The target is LicR_1, a protein from Enterobacteriaceae: MISTARIGEKDKPVIMIAPFPTDYQLEQIGKLVLVDRTRPWMLDKYFDASHFRIVEGEIDQQTLFKTLCDQLHEEGFVDAAFLDSVIEREAIVSTLLGDGIALPHALGLLAKKTVVYTVLAPQGIAWGDETAHVIFLLAISKSEYEEAMAIYDIFVTFLRERAMTRLCACQNFTQFKTVAMECVSRF

The starting binder is a nanobody, numbered sequentially along its chain: QVQLVESGGGLVQPGGSLRLSCAASGFTFSKYVMGWFRQDPGKEREFVAALLVAEGITAYADSVKGRFTISRDNAKNTLYLQMNNPKPEDTAVYYCARGRGGLFARSEVFYDYWGQGTQVTVSS

Co-folded model of the target and the binder:
């Protein structure tokens, strides 16, 4: 068992946590000193219960996109053009990463404020010739480019932990956040 | 079936230039994000640049901005990396890769096919 590096009041060990990816740890010396809390903090900042849905039954991808993007537009996160950009981006090449996780997003940095809209679809949503079960619609602001890269790191942990089944079994945002926090805390 | 074949690597002097090519086949080139990564021995692959082939929109790692240019020739299904003013720290094996993430997804996990790599050595 390999202990994680110490942080906190500068030298106290963090609770013994599952091993971090080796490459990730070696790259993140400054983050090891500063923030085991970077990814948990990103979850708190950009994932919220008001941007979370569980979809039962059949809904098509375009209806899902319209529903999510219309809400974000009404809330001031994006302009009205955002929906068409998301549709256009998805049509170029699917944002399904495998393991049932999709990351729809716009062609550019079109959001006024950064947010992640989470959708759990236990029965699946048709996504081209495949099926999506966990969908993260990304609205990323130009002013938050560095944080956008960190949001993608969260999704990397979900893939490495094979988290789709556990995430998709969640019945509310509190359960989702607990599972997501477990995933990002292990790295 | 999907193939990505890099070429154009070699020895280059600091301040010179070199152009890498990546011949793509087995898929519809214009439907994808394409990227260049590089790797030093014993280290993970490092993102260099990406291009949304249909639109020509590009993204670069900070370490290469202003010196490297990613481009493509859709008629030849070929991706390019023009390396101007290379530095010794640019010495690495360079990989062409096909992406399914957004243009700003920099982790190799968002790329599903990879070439064999071509060595670039910047002499001191």
């Amino acid at each position: 068992m390999i202990s994680t590096a110490r942080i906190g009041e500068k030298d106290k060990p963090v609770i013994m946590i599952a091993p971090f990816p080796t490459d990730y740890q070696l790259e993140q010396i400054g983050k090891l000193v500063l923030v085991d809390r970077t990814r948990p903090w990103m979850l708190d900042k950009y994932f919220d219960a008001s941007h979370f849905r569980i979809v039962e039954g059949e809904i098509d991808q375009q209806t899902l996109f319209k529903t999510l993007c219309d809400q974000l537009h009404e809330e001031g996160f994006v302009d009205a053009a955002f929906l068409d950009s998301v549709i256009e981006r998805e049509a170029i090449v699917s944002t399904l990463l495998g393991d049932g996780i999709a990351l729809p997003h716009a062609l550019g940095l079109l959001a006024k404020k950064t947010v992640v809209y989470t959708v759990l679809a236990p029965q699946g949503i048709a996504w081209g010739d495949e099926t999506a079960h966990v969908i993260f619609l990304l609205a990323i602001s130009k002013s938050e480019y560095e944080e956008a890269m960190a949001i993608y790191d969260i999704f990397v942990t979900f893939l490495r932990e094979r988290a789709m089944t556990r995430l998709c079994a969640c019945q509310n945002f509190t359960q989702f956040k607990t599972v997501a926090m477990e995933c990002v805390s292990r790295f | 079936q999907v193939q990505l074949v890099e070429s154009g690597g070699g020895l280059v002097q600091p301040g010179g230039s070199l152009r890498l090519s990546c011949a793509a086949s087995g898929f519809t080139f214009s439907k994808y994000v394409m990227g260049w990564f590089r790797q030093d021995p014993g280290k993970e692959r490092e993102f260099v640049a990406a291009l949304l082939v249909a639109e020509g929109i590009t993204a670069y790692a900070d370490s290469v901005k202003g010196r490297f240019t990613i481009s493509r020739d859709n008629a030849k299904n070929t991706l390019y990396l023009q390396m101007n003013n290379p530095k010794p720290e640019d010495t690495a094996v360079y990989y062409c890769a096909r992406g399914r993430g957004g243009l700003f997804a920099r982790s190799e996990v968002f790329y599903d096919y990879w070439g064999q790599g071509t060595q670039v050595t910047v002499s001191s």

Every structure and outcome here is computed rather than measured.

Is predicted binding weaker or stronger with F110V? Weaker. The binder's Phe110, in the CDR3 loop, rests against the target's Leu97, Leu103, Tyr152 and Val156. With valine, the binder can no longer be placed reliably, probably because so short a side chain cannot span this hydrophobic patch. The starting sequence remains the working design.

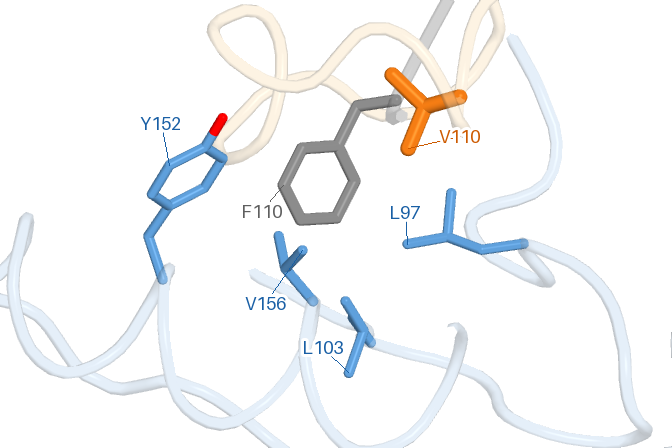
F110V beside target Leu97, Leu103, Tyr152 and Val156, with the old side chain gray, the new one orange and target residues blue. In every panel, a dashed line is a polar contact in that particular model; the text follows the consensus of the predictions, so the two can differ.

Is R100S+R106L worth making? Probably not; binding is predicted to fall. In CDR3, Arg100 skims the target's loop around Leu96, while Arg106 hydrogen-bonds to target Tyr145 and lies against Met149. Replacing both leaves the binding position uncertain, and either loss could be responsible.

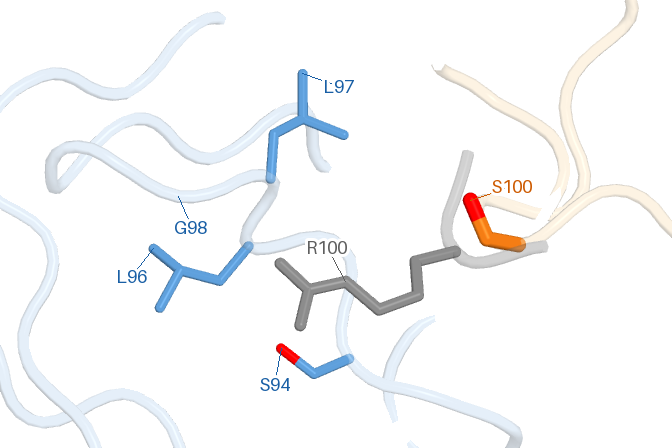
R100S near target Ser94, Leu96 and Leu97.

Would the binder hold on more firmly with R106T+S107N? No, less firmly, by prediction. Threonine probably lacks the binder arginine's reach toward target Tyr145, and neighboring Ser107 only grazes target Val156. No dependable complex emerges to show which change matters.

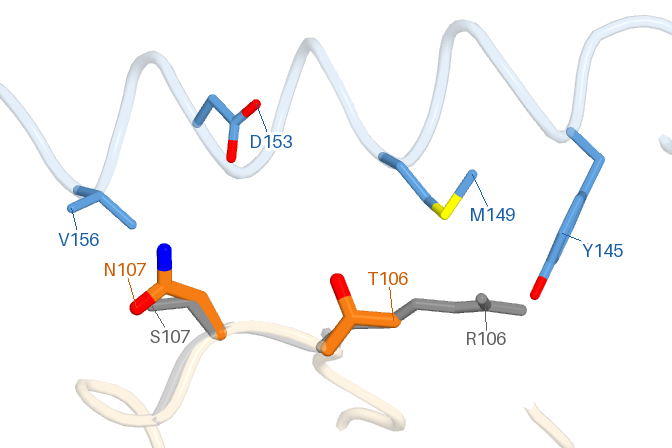
R106T+S107N laid onto the earlier pose, near target Tyr145, Met149 and Val156.

Is binding diminished in the Y32K+L52F design? Yes, it is predicted to be. The binder's Tyr32 in CDR1 and Leu52 in CDR2 touch the target's Val93 and Ile92, respectively. A charge and a bulkier ring may suit these nonpolar contacts poorly, though the new arrangement is too uncertain to tell.

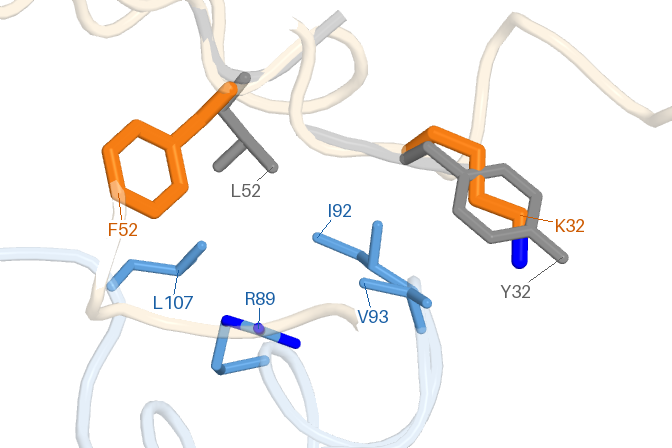
Y32K+L52F laid onto the earlier pose, near target Ile92 and Val93.

Does A105L+R106L make the association less stable? Yes, much less stable in the prediction, with no trustworthy placement. The binder's Ala105 sits against target Tyr152, where leucine may be too large. The leucine at 106 also cannot make arginine's hydrogen bond to target Tyr145.

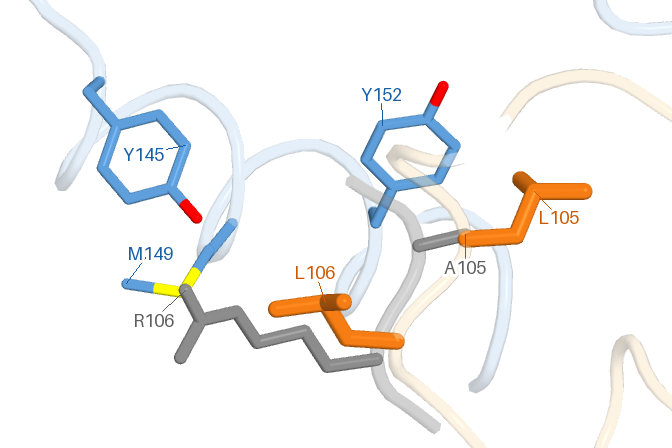
A105L+R106L laid onto the earlier pose, near target Tyr145, Met149 and Tyr152.

Is K31M+V109L affinity-enhancing, affinity-reducing or neutral? Neutral, as modelled. In CDR1, methionine settles against target Ile92, which lysine only brushed. In CDR3, leucine keeps valine's contact with target Val156. The binder shifts without a clear benefit, so the working design is still the original.

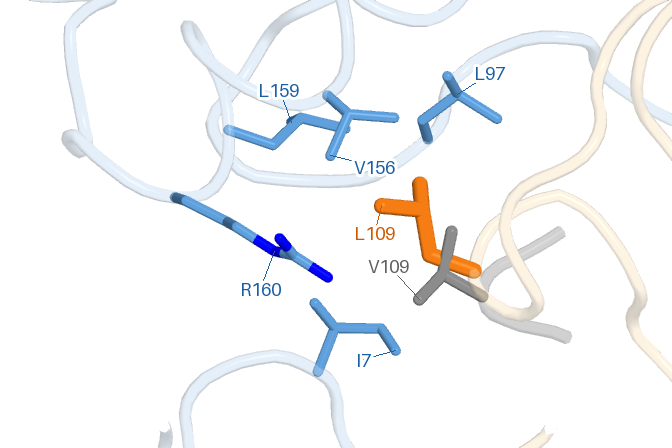
V109L near target Leu97, Val156 and Leu159.

Weaker or stronger with G102D? Stronger, the prediction says. Gly102 in CDR3 has little contact with the target, but aspartate forms a salt bridge with target Arg89 and hydrogen-bonds to His105 and the Gly108 backbone. A carboxylate appears well matched to this cluster of hydrogen-bond donors.

The binder also repositions. Its Ile57, Ala59 and Leu103 meet target Tyr145, Met149 and His105, respectively, while its Phe104 leaves target Leu109. G102D enters the working design.

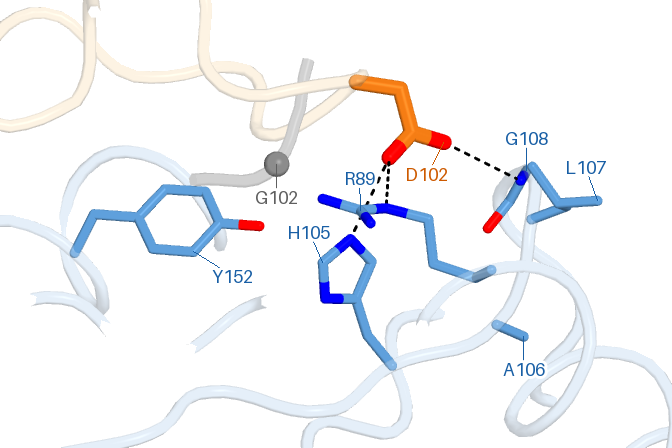
G102D among target Arg89, His105 and Gly108.

Is R100Y+D112G worth it? Probably not, as weaker binding is expected. The binder's Arg100 now hydrogen-bonds to the backbone of target Leu96. Tyrosine loses that bond but keeps the one from its own backbone to target Arg89, and the binder shifts. CDR3 position 112 has no lasting target contact either way, so arginine is the likelier loss.

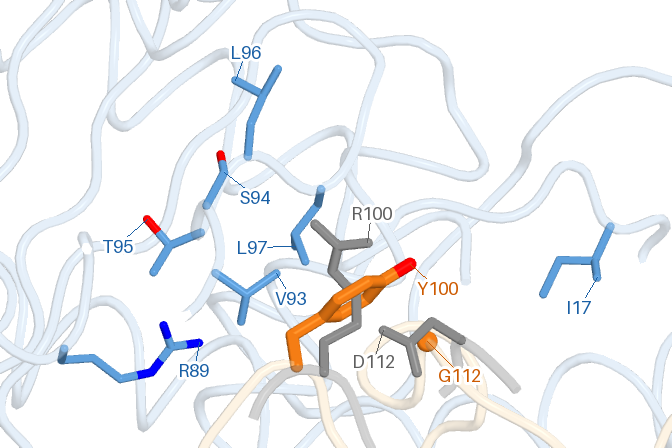
R100Y+D112G, with target Arg89, Thr95 and Leu96.

Would R106Y+S107I give a firmer hold? No, the predicted hold is far looser. The binder's Arg106 lies against target Met149, and its Ser107 hardly reaches target Val156. A rigid ring and a branched side chain may crowd this helix, but the complex is too poorly defined to confirm that.

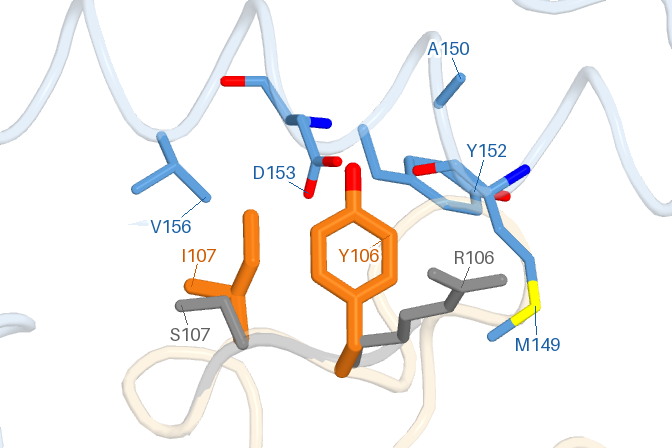
R106Y+S107I laid onto the earlier pose, near target Met149, Asp153 and Val156.

Does A105F+V109L diminish binding? Yes, sharply, in the model. Phenylalanine keeps alanine's contact with target Tyr152 and adds target Leu103, but the binder moves. Its Phe110 loses both of those partners, and its Leu109 has no stable contact. Since V109L was tolerated earlier in another pairing, the likelier problem is the new ring intruding on Phe110's space.

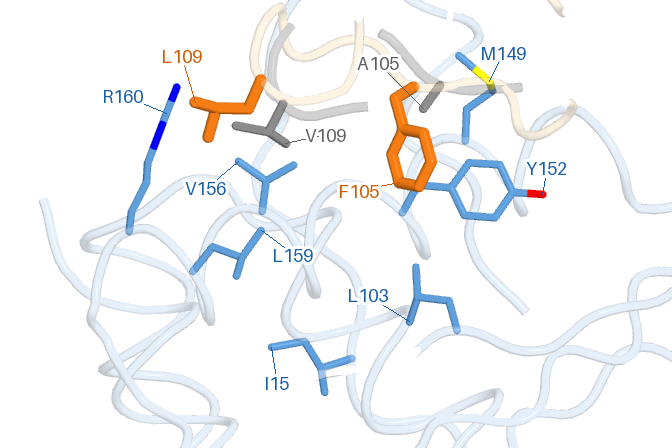
A105F+V109L near target Leu103, Tyr152 and Val156.

Does L103V+R106S destabilize the association? No, predicted stability is about the same. In CDR3, valine retains leucine's contact with target Tyr152 but loses His105. Serine still touches target Met149, which the binder's framework residue Phe47 now reaches too. Arginine at 106 thus seems dispensable in this setting. Neither change is kept.

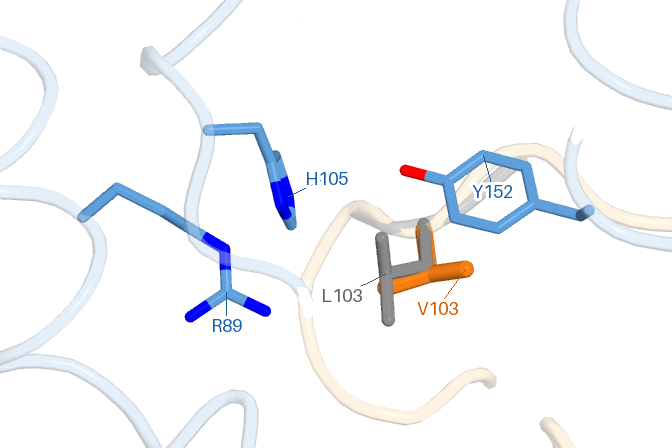
L103V near target Arg89, His105 and Tyr152.

Does G101T+R106E enhance affinity, reduce it or leave it alone? It greatly reduces predicted affinity, leaving no credible binding position. Gly101 in CDR3 passes by target Arg89 and Val93, where threonine may not fit. Glutamate at binder position 106 could also be repelled by the target's nearby Asp153. The two effects cannot be separated.

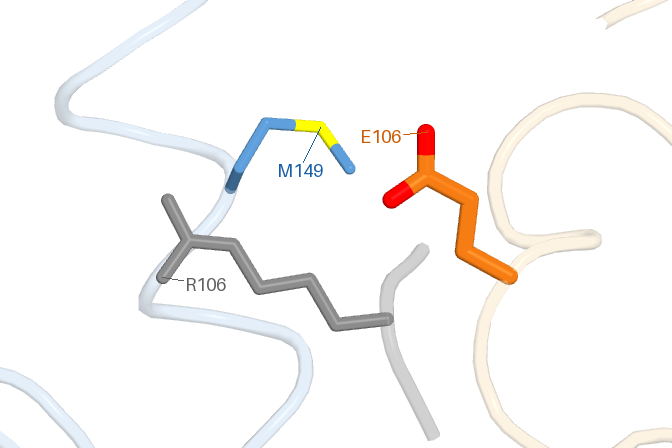
R106E beside target Met149.

Is the binder weaker or stronger with R100D? Weaker, by prediction. Its backbone bond to target Arg89 survives, but the bond to the target's Leu96 backbone goes. This lone change suggests that arginine's long, hydrogen-donating side chain matters, consistent with the earlier serine and tyrosine designs.

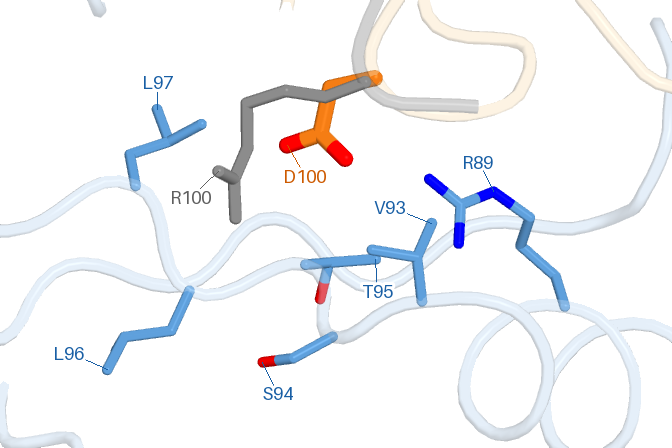
R100D near target Arg89, Thr95 and Leu96.

Is there a case for F110D+Y111W? Probably not; binding is predicted to drop steeply, and the placement becomes unreliable. Aspartate puts a charge where the binder's Phe110 covered target Leu97, Leu103, Tyr152 and Val156. Neighboring Tyr111 had no consistent contact, so, given F110V, losing the phenylalanine is the probable cause.

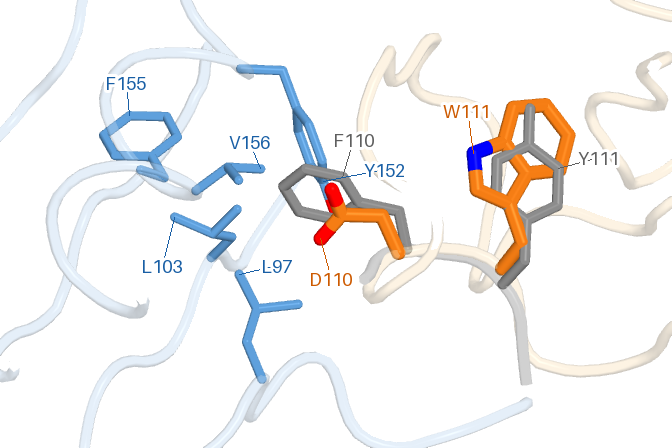
F110D+Y111W near target Leu97, Leu103, Tyr152 and Val156.

Would the binder grip more firmly with A105G? No, about as firmly as before, the model suggests. Without alanine's methyl group, contact with target Tyr152 fades. The binder's Val109 gains target Leu159, while its Ala59 and Phe110 lose target Met149 and Leu103. Shrinking this position seems easier than enlarging it, but alanine stays.

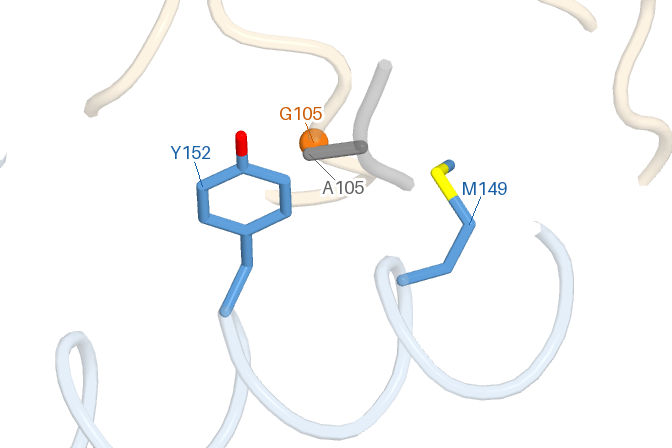
A105G near target Met149 and Tyr152.

Is binding diminished by V33T+V109I? No, it is predicted to be enhanced. The binder's Val109 only grazes target Val156, whereas isoleucine, a carbon larger with the same branching near the backbone, rests against it. Elsewhere, binder Ile57 gains target Leu109 and binder Phe110 loses target Leu103. CDR1 position 33 makes no regular target contact before or after, though an indirect effect is possible. Both changes join the working design.

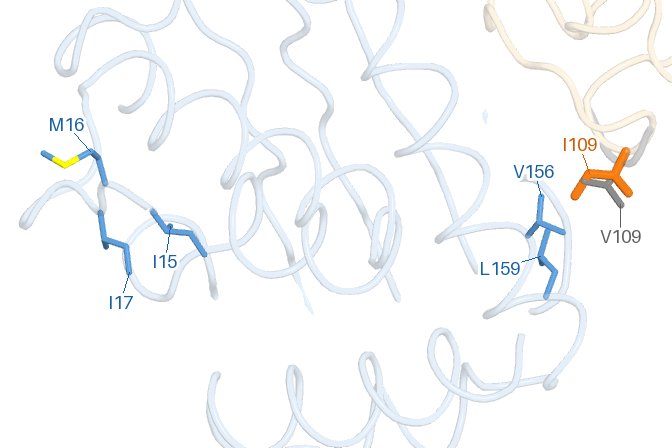
V109I near target Val156 and Leu159.

Does K31Y+L103Y make the association less stable? No, it is predicted to become far more stable. The binder's Tyr103 keeps leucine's contacts with target His105 and Tyr152, adds target Leu97 and Leu103, and hydrogen-bonds to the target's Thr95 backbone. A ring tipped with a hydroxyl seems to suit a site with both nonpolar surface and exposed backbone.

The binder's Tyr31 stays against target Ile92 but gives up lysine's salt bridge to Glu88. Binder Arg106 gains a salt bridge to target Asp153, binder Phe110 regains target Leu103, and binder Ile57 leaves target Leu109. The contacts point toward Tyr103, but neither change is tested alone. Both are carried forward.

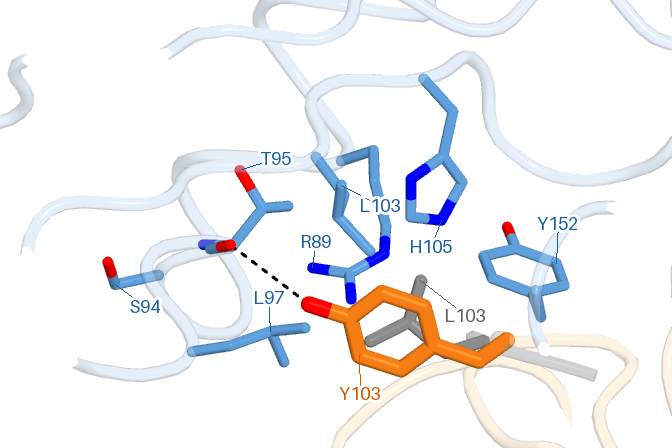
L103Y among target Thr95, Leu97, Leu103, His105 and Tyr152.

Is G101S+I109A enhancing, reducing or neutral for affinity? Strongly reducing, as computed. Serine adds a hydrogen bond to target Arg89, and alanine still touches target Val156, but the binder shifts. Its Leu52 and Glu55 lose target Leu109, and Glu55 also loses its salt bridge to target Lys142. New contacts, including a salt bridge from binder Lys65 to target Glu146, apparently do not compensate. Either change could drive the movement.

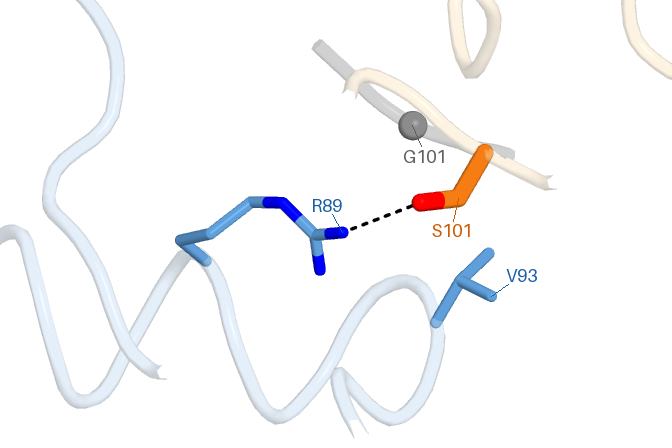
G101S near target Arg89 and Val93.

The best design overall carries K31Y+V33T+G102D+L103Y+V109I, with a confidently modelled interface and far better predicted binding than the start: QVQLVESGGGLVQPGGSLRLSCAASGFTFSYYTMGWFRQDPGKEREFVAALLVAEGITAYADSVKGRFTISRDNAKNTLYLQMNNPKPEDTAVYYCARGRGDYFARSEIFYDYWGQGTQVTVSS

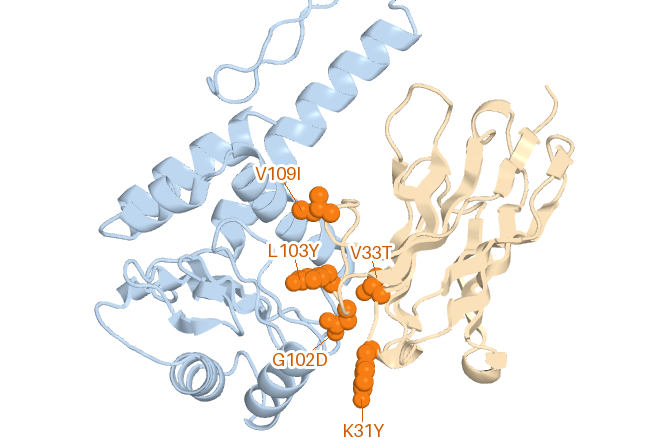
The final complex, with the target pale blue, the binder pale orange and side chains that differ from the start shown as orange spheres.

The predictions favor a binder that grips this target mainly through CDR3. They favor aspartate at 102 for the target's Arg89, His105 and Gly108, arginine at 100, and phenylalanine at 110 over the target's Leu97, Leu103, Tyr152 and Val156. On evidence from paired changes, they also favor tyrosine at 103 reaching the target's Thr95 backbone and isoleucine at 109 against its Val156. In support, binder Tyr31 meets target Ile92, and CDR2 holds the target's Leu109, Lys142 and Tyr145.

They argue against a small or charged residue at binder position 110 and against bulk at 105, where alanine or glycine fits. Glycine looks safest at 101, though its replacements were only tried in pairs. At 106, arginine can pair with target Asp153, and serine is the only substitute seen in a design that held its predicted binding. A new contact is not enough by itself: several designs gain one while shifting the binder away from contacts it already had.